Researcher: A tryptophan sits in a loop of this target, a Rieske 2Fe-2S domain-containing protein from Actinomycetota, with histidines and glutamates nearby.

The target sequence is MLELSFDSLVPGRPLKVNLDGNDVCVARVGDEVFAVGDLCSHADVSLSEGEVEDHFVECWLHGSKFDLRTGEPESFPATTAIPVYKTSRDGDTVTISLPENRK

The starting minibinder, our first parent sequence, is MRLLLRNLFREIRRAKRRGELSDKELERIAKKYGFSVEKLEERKERNGRIYSMYRLTGYGVTLILIVFEKGPVLTADSPEMIEQILQ

Computed backbone of the complex, before any changes:
């Protein structure tokens, strides 16, 4: 698990972090925090280098958008959902961890 | 080159989201970043979607930009990707 300061997150500006060897794109939307896999469907492009609008993060290279809540691509050309990581918040402390359905 | 392309695509996509991406504005933005623009297709329809297609050339590379009228601005670097986008 990884802890972040909520106030350190800038709405609309994604942040790349590493959780247990996985690159994770963290995005703040209003008072919510989302965490998705940082690797776009196109290899070697970081989603944290793109832009966030509403609940979508956009890859800067091909323009694919992913729903931050579900990891699903909004529409073609993205074809593969990206991982969604568990997030929780207690005051200013944001916790990011692997999904609950792991043993 | 990576930062240049990221800024180029960001500016194009921002203009599209604002409803301000015309052929003239696309050419202005592309030229600002050192790319020339050739319009390949105008308002073609495929599978119920209307799009225009452009070739951007600069720095020894060629990029294909597919601009959906009611949708995203997508970039392709191969004929296979173009076909997948237009499916």
């Amino acid at each position: 698990m990884l802890e972040l300061s909520f106030d350190s997150l800038v709405p609309g500006r994604p942040l790349k972090v590493n959780l247990d060897g996985n690159d994770v794109c963290v995005a703040r939307v209003g008072d919510e925090v989302f965490a998705v896999g940082d690797l776009c469907s196109h290899a070697d492009v970081s989603l944290s280098e793109g832009e966030v609008e509403d609940h979508f993060v956009e890859c800067w290279l091909h323009g694919s958008k992913f729903d931050l809540r579900t990891g699903e691509p909004e529409s073609f050309p993205a074809t593969t959902a990206i991982p969604v990581y568990k997030t929780s918040r207690d005051g200013d402390t944001v916790t990011i961890s692997l999904p609950e359905n792991r043993k | 080159m990576r930062l240049l392309l990221r800024n180029l695509f960001r500016e194009i996509r921002r203009a599209k989201r604002r409803g301000e991406l015309s052929d003239k504005e696309l050419e202005r933005i592309a030229k600002k970043y050192g790319f020339s623009v050739e319009k390949l297709e105008e308002r073609k329809e495929r599978n119920g979607r209307i799009y225009s297609m452009y070739r951007l050339t600069g720095y020894g590379v060629t990029l294909i930009l597919i601009v959906f009228e009611k949708g995203p601005v997508l970039t392709a670097d191969s004929p296979e990707m173009i076909e997948q986008i237009l499916q």

How do they meet?

Modeller: All structures and binding changes here come from computation, not experiment. The binder's first helix lies against target Trp60 and Leu61 and offers arginines to target Glu49, Glu51, Glu53 and Glu58. Its fifth strand and third helix meet target His62.

Researcher: Suppose the binder takes Arg6Gln, Arg13Tyr, Val73Thr and Ile85Met. What happens to binding?

Modeller: Predicted binding falls sharply, with no reliable pose. In the parent, Arg6 rests on target Trp60 and Arg13 hydrogen-bonds to the backbone of target Trp60 and His62, while Val73 and Ile85 only graze the target. The first-helix mutations are the likelier cause.

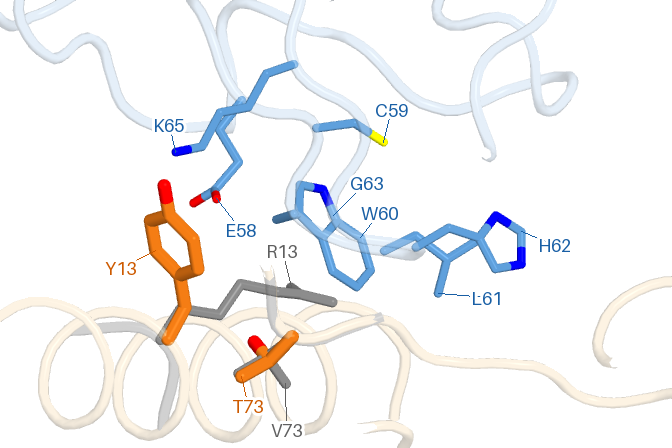
Arg13Tyr and Val73Thr near target Trp60, His62 and Gly63, with old side chains gray, new ones orange and target residues blue. Dashes in these pictures mark polar contacts in a single prediction; only those that persist from model to model count as bonds in the text.

Researcher: Is Arg13Leu alone expected to increase affinity?

Modeller: No; a large decrease is expected, and the docking becomes uncertain. Leucine's side chain cannot donate hydrogen bonds, which suggests that arginine's hold on the target backbone anchors the helix.

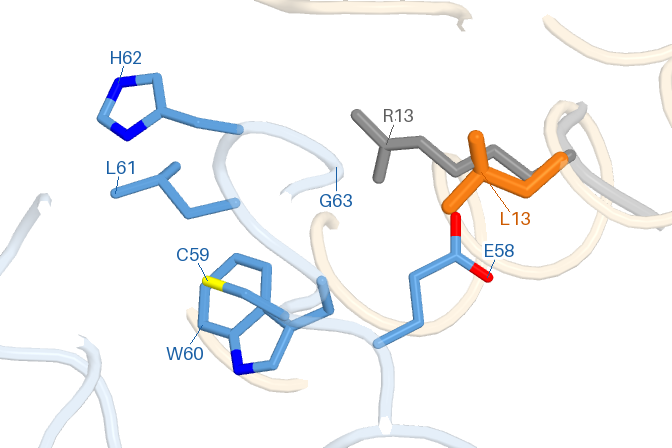
Arg13Leu beside target Trp60, Leu61 and His62.

Researcher: How would you describe the impact of Arg10Tyr with Met81Ala?

Modeller: Negative, most likely, with no dependable placement predicted. In the parent, Arg10 lies against target Glu51 and Met81 against target His62. Losing charge near the glutamate or bulk near the histidine could be responsible.

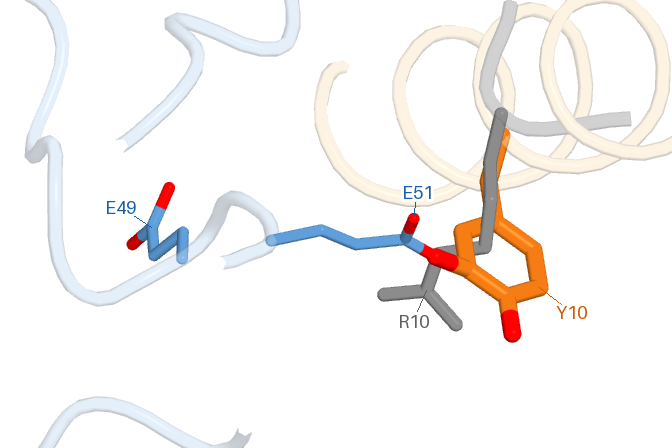
Arg10Tyr near target Glu49 and Glu51.

Researcher: Say whether Asp23Glu raises binding.

Modeller: It doesn't; predicted binding is flat. Neither acid keeps contact with the target from the second helix. Binder Met81 picks up target His42, but the parent sequence stays.

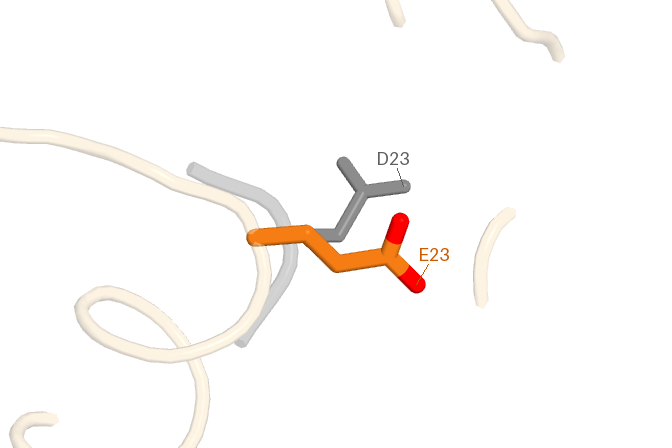
Asp23Glu, with no target residue close enough to draw.

Researcher: What happens with Arg6Lys and Thr75Tyr?

Modeller: Predicted binding increases. Lys6 keeps the packing on target Trp60 and adds a salt bridge to target Glu49. On the fifth strand, Tyr75 trades threonine's hydrogen bond to the target Leu61 backbone for packing against Leu61 and His62, while its backbone stays bonded to His62. Either mutation could help, and both enter the parent sequence.

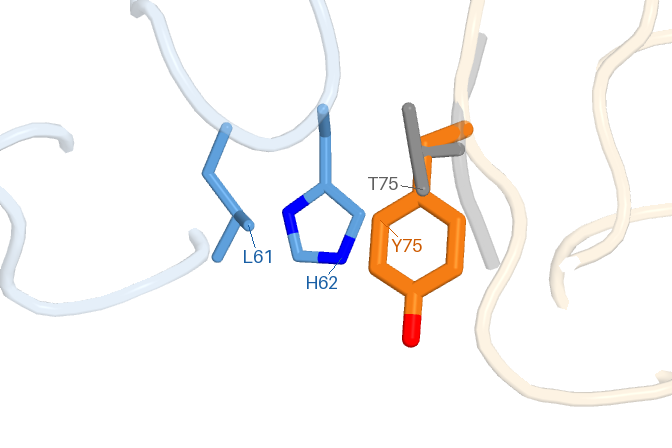
Thr75Tyr beside target Leu61 and His62.

Researcher: Are Arg13Lys, Tyr75Leu, Ile85Leu and Gln87Val expected to increase affinity?

Modeller: No; a steep drop is expected, without a settled pose. Lysine keeps Arg13's charge but lacks the branched tip suited to bridging backbone oxygens. Tyr75's ring goes too, and the residues touching target Pro77 and Phe76 change, so the blame remains unassigned.

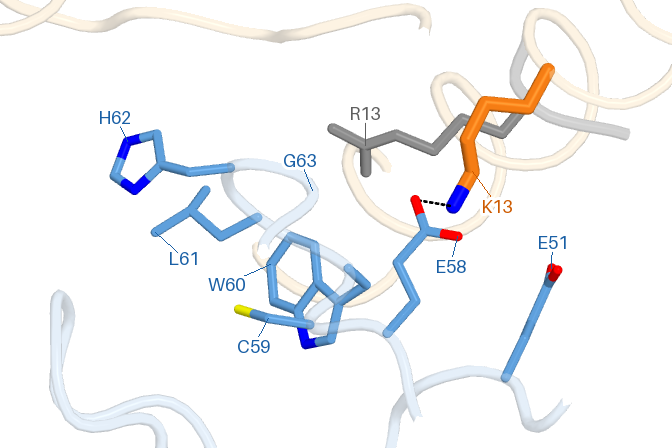
Arg13Lys near target Trp60, Leu61 and His62.

Researcher: What is the impact of Pro72Gly?

Modeller: Positive, according to the prediction, so it joins the parent sequence. Neither residue has a lasting target contact, so contacts don't explain this. Glycine may let this binder loop relax ahead of the fifth strand.

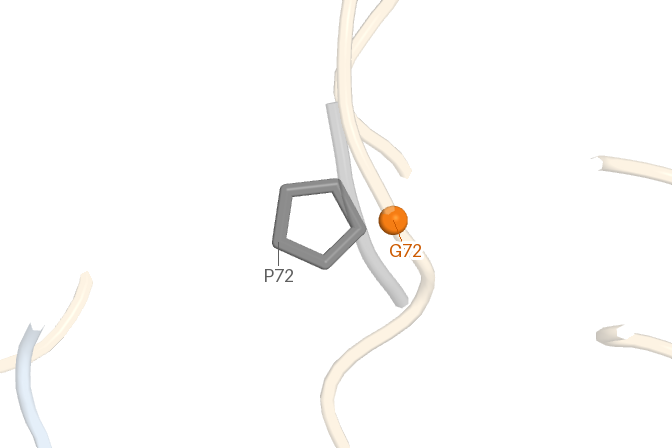
Pro72Gly, with no target residue close enough to draw.

Researcher: Say whether Arg2Glu, Phe9Ser, Arg13Glu and Ile85Arg raise binding.

Modeller: They don't; predicted binding drops greatly, and no convincing complex forms. The parent's Arg2 pairs with target Glu49, which glutamate would probably repel. Phe9's cover over target Trp60 and Leu61 and Arg13's hydrogen-bond donors also go, while a charge replaces Ile85 against target Pro77.

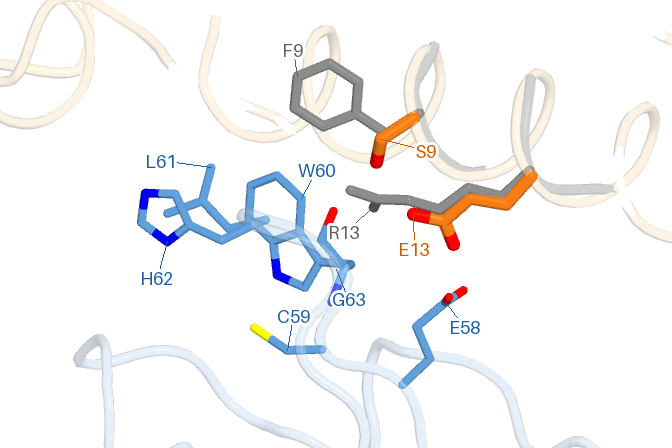
Arg13Glu and Phe9Ser near target Trp60 and Leu61.

Researcher: Suppose we introduce Leu5Ile and Phe9Tyr. What happens?

Modeller: Modelled binding decreases sharply, leaving the pose unresolved. The parent's Leu5 brushes target Trp60, and Phe9 lies against Trp60 and Leu61. Tyrosine's hydroxyl may fit this greasy patch poorly, or isoleucine's branching may disturb the helix.

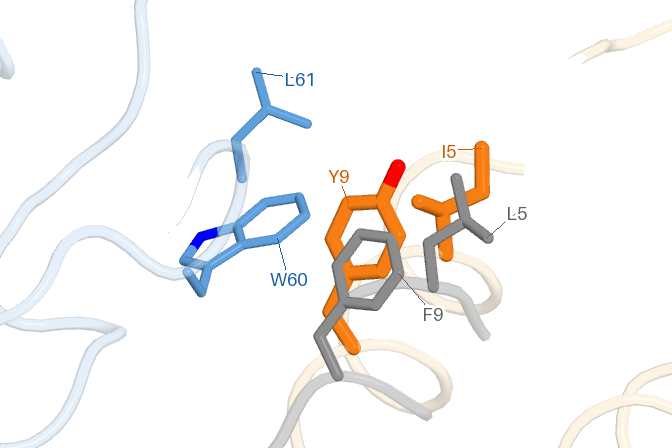
Phe9Tyr and Leu5Ile beside target Trp60 and Leu61.

Researcher: Is Phe9Leu with Met81Thr expected to increase affinity?

Modeller: No; little change is expected, and the parent sequence stands. Leu9 keeps target Leu61 but loses Trp60, which binder Leu5 now covers. Thr81 keeps target His62 but gives up His42 and Pro77, which binder Gln84 takes over. Neighbours seem to compensate for the smaller side chains.

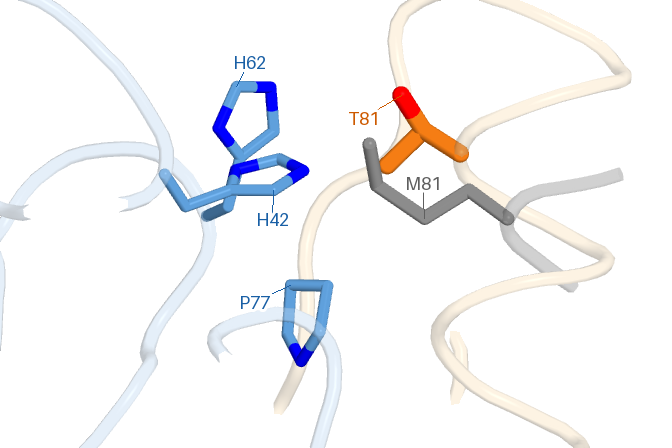
Met81Thr near target His42, His62 and Pro77.

Researcher: How would you describe the impact of Arg13Tyr with Arg14Glu?

Modeller: Strongly negative, most likely, with no trustworthy pose. Besides removing Arg13's grip on the target backbone, this puts an acid where Arg14 forms a salt bridge with target Glu51, probably turning attraction into repulsion.

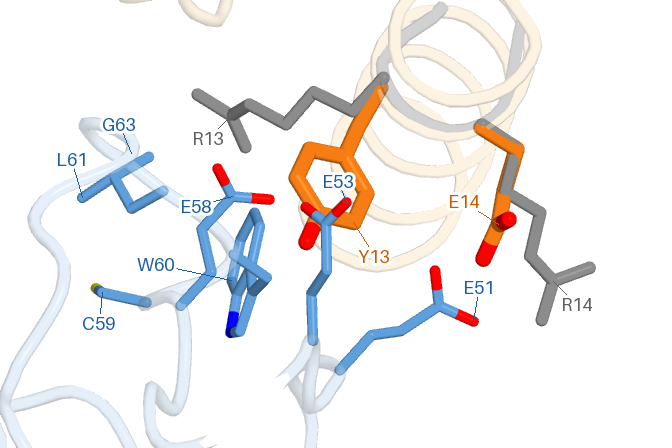
Arg13Tyr and Arg14Glu near target Glu51, Trp60 and Leu61.

Researcher: Say whether Arg13Thr, Arg14His, Arg17Val and Gln87Trp raise binding.

Modeller: They don't; predicted binding is far weaker and the placement unclear. The parent's Arg17 bridges target Glu51 and Glu58, and the replacements at binder positions 13, 14 and 17 all sacrifice reach and charge. Gln87 only skims target Phe76, making it a weaker suspect.

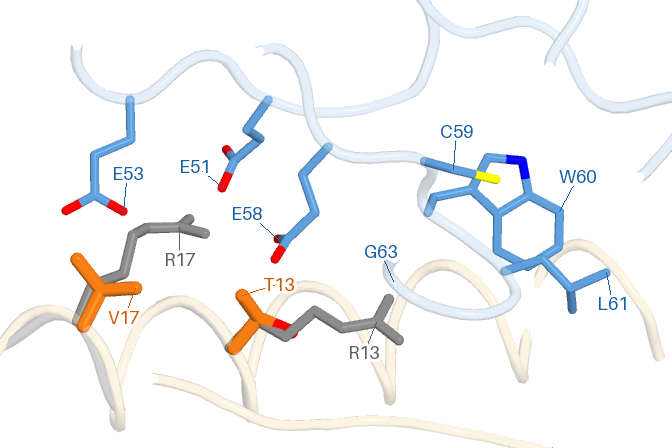
Arg13Thr and Arg17Val near target Glu51, Glu58 and Trp60.

Researcher: What happens with Arg17Gln and Gln84Tyr?

Modeller: Predicted binding falls steeply, with no firm pose, even though Arg13 remains. Neutral glutamine cannot replace Arg17's salt bridges. Tyrosine might also crowd target Phe76 and Pro77, which Gln84 touches lightly.

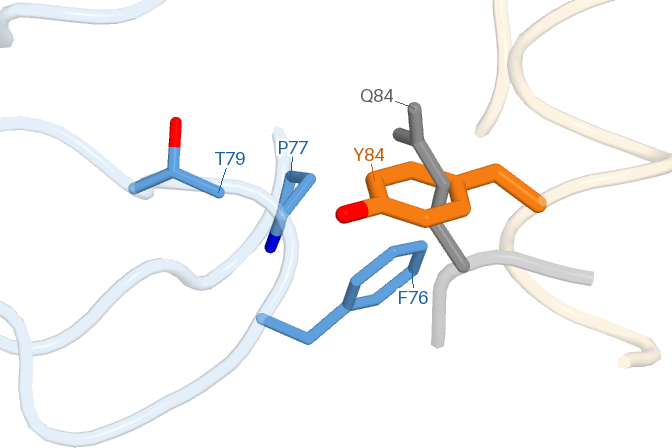
Gln84Tyr near target Phe76, Pro77 and Thr79.

Researcher: Is Leu74Ser with Met81Thr expected to increase affinity?

Modeller: Yes, an increase is expected, and both are carried forward. Position 74 loses its packing on target Gly63, Thr81 only grazes target His42 and His62, and binder Phe9 leaves target Leu61. However, binder Arg49 now meets target Phe76, and binder Gln84 hydrogen-bonds to target His42. Smaller side chains may let this face settle differently.

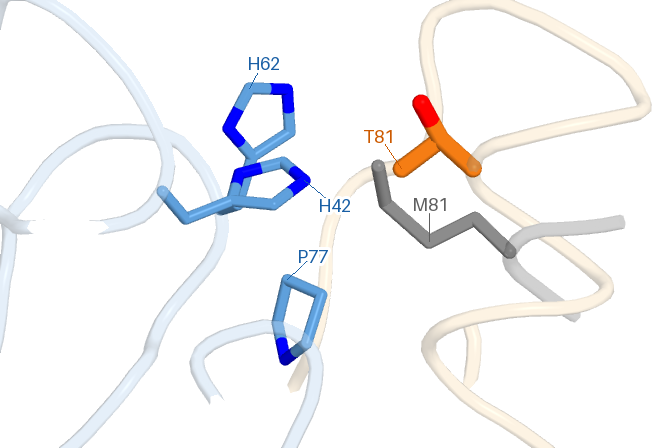
Met81Thr beside target His42, His62 and Pro77.

Researcher: What is the impact of Lys6Ser, Arg14Leu, Arg17Leu and Asp77Pro?

Modeller: Very negative, most likely; the prediction finds no credible docking. These mutations remove salt bridges along the target's glutamates, plus binder Asp77's hydrogen bond to target His62. Leucine suits a helix but offers acids no countercharge.

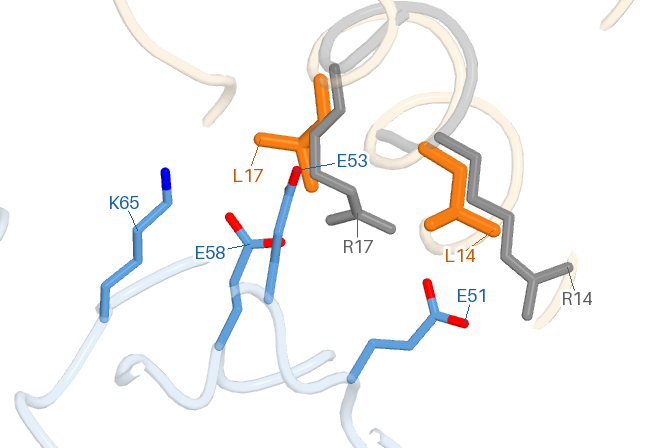
Arg17Leu and Arg14Leu near target Glu51, Glu53 and Glu58.

Researcher: Say whether Phe9Leu, Met53Leu, Leu65Ile and Ile82Lys raise binding.

Modeller: They do in the prediction, and all enter the parent sequence. Leu9 touches target Trp60 and Leu61, where Phe9 reaches only Trp60. Binder Leu5, Lys6 and Thr81 gain packing, although Arg17 loses its salt bridge to target Glu53 and Tyr75 its packing on target His62. The other mutated positions make no steady target contact and may act through the fold. Leu9 cannot take sole credit, especially as its earlier pairing with Met81Thr is neutral.

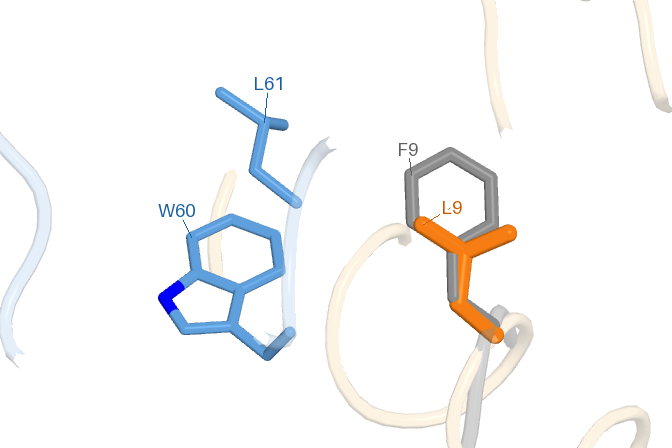
Phe9Leu beside target Trp60 and Leu61.

Researcher: Suppose we introduce Arg13Ser and Ser74Leu. What happens?

Modeller: Predicted binding decreases greatly, and the pose becomes doubtful. Ser13 is probably too short to reach the target backbone as arginine does. Leucine replaces a serine that just brushes target His62, but earlier parents accommodate it, so Arg13Ser is the likelier cause.

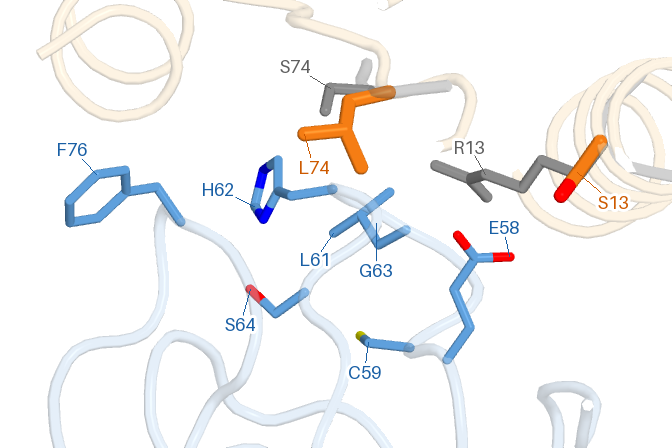
Arg13Ser and Ser74Leu near target Leu61, His62 and Gly63.

Researcher: Which design comes out best?

Modeller: The one carrying Arg6Lys, Phe9Leu, Met53Leu, Leu65Ile, Pro72Gly, Leu74Ser, Thr75Tyr, Met81Thr and Ile82Lys. It is predicted to bind far better than the start, with a confidently modelled interface.

Its sequence is MRLLLKNLLREIRRAKRRGELSDKELERIAKKYGFSVEKLEERKERNGRIYSLYRLTGYGVTLIIIVFEKGGVSYADSPETKEQILQ

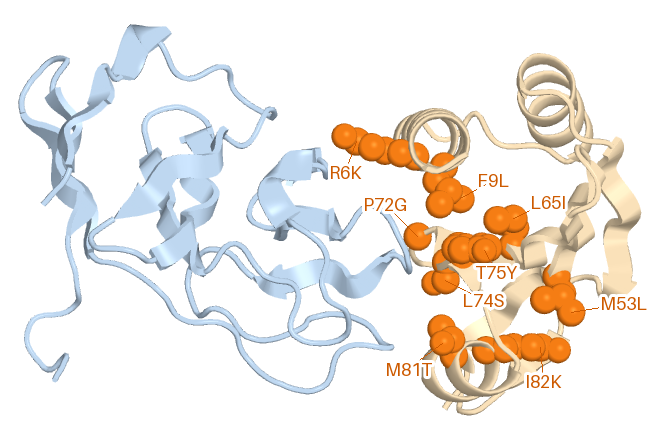
The final complex, with the target pale blue, the binder pale orange and side chains that differ from the start as orange spheres.

Researcher: What does this target want from a binder?

Modeller: The predictions favor arginine at binder position 13, hydrogen-bonded to the backbone of target Trp60 and Leu61. Every candidate replacing it fares far worse, though only leucine appears as a lone mutation. They also favor long, positive side chains along that helix: Arg2 and Lys6 for target Glu49, Arg10 and Arg14 for target Glu51, and Arg17 for target Glu51 and Glu58. Between them, nonpolar Leu5 and Leu9 cover the target's Trp60 and Leu61 patch.

Around target His62, the favored arrangement has binder Tyr75 bonding backbone to backbone, Asp77 hydrogen-bonding, and small polar residues at 74 and 81. Binder Gln84 bonds to target His42, while binder Arg49, Ile85 and Gln87 cover target Phe76 and Pro77.

The predictions argue against replacing Arg13, putting neutral or acidic residues opposite the glutamates, or making binder position 9 polar, although the last two warnings rest on combined mutations.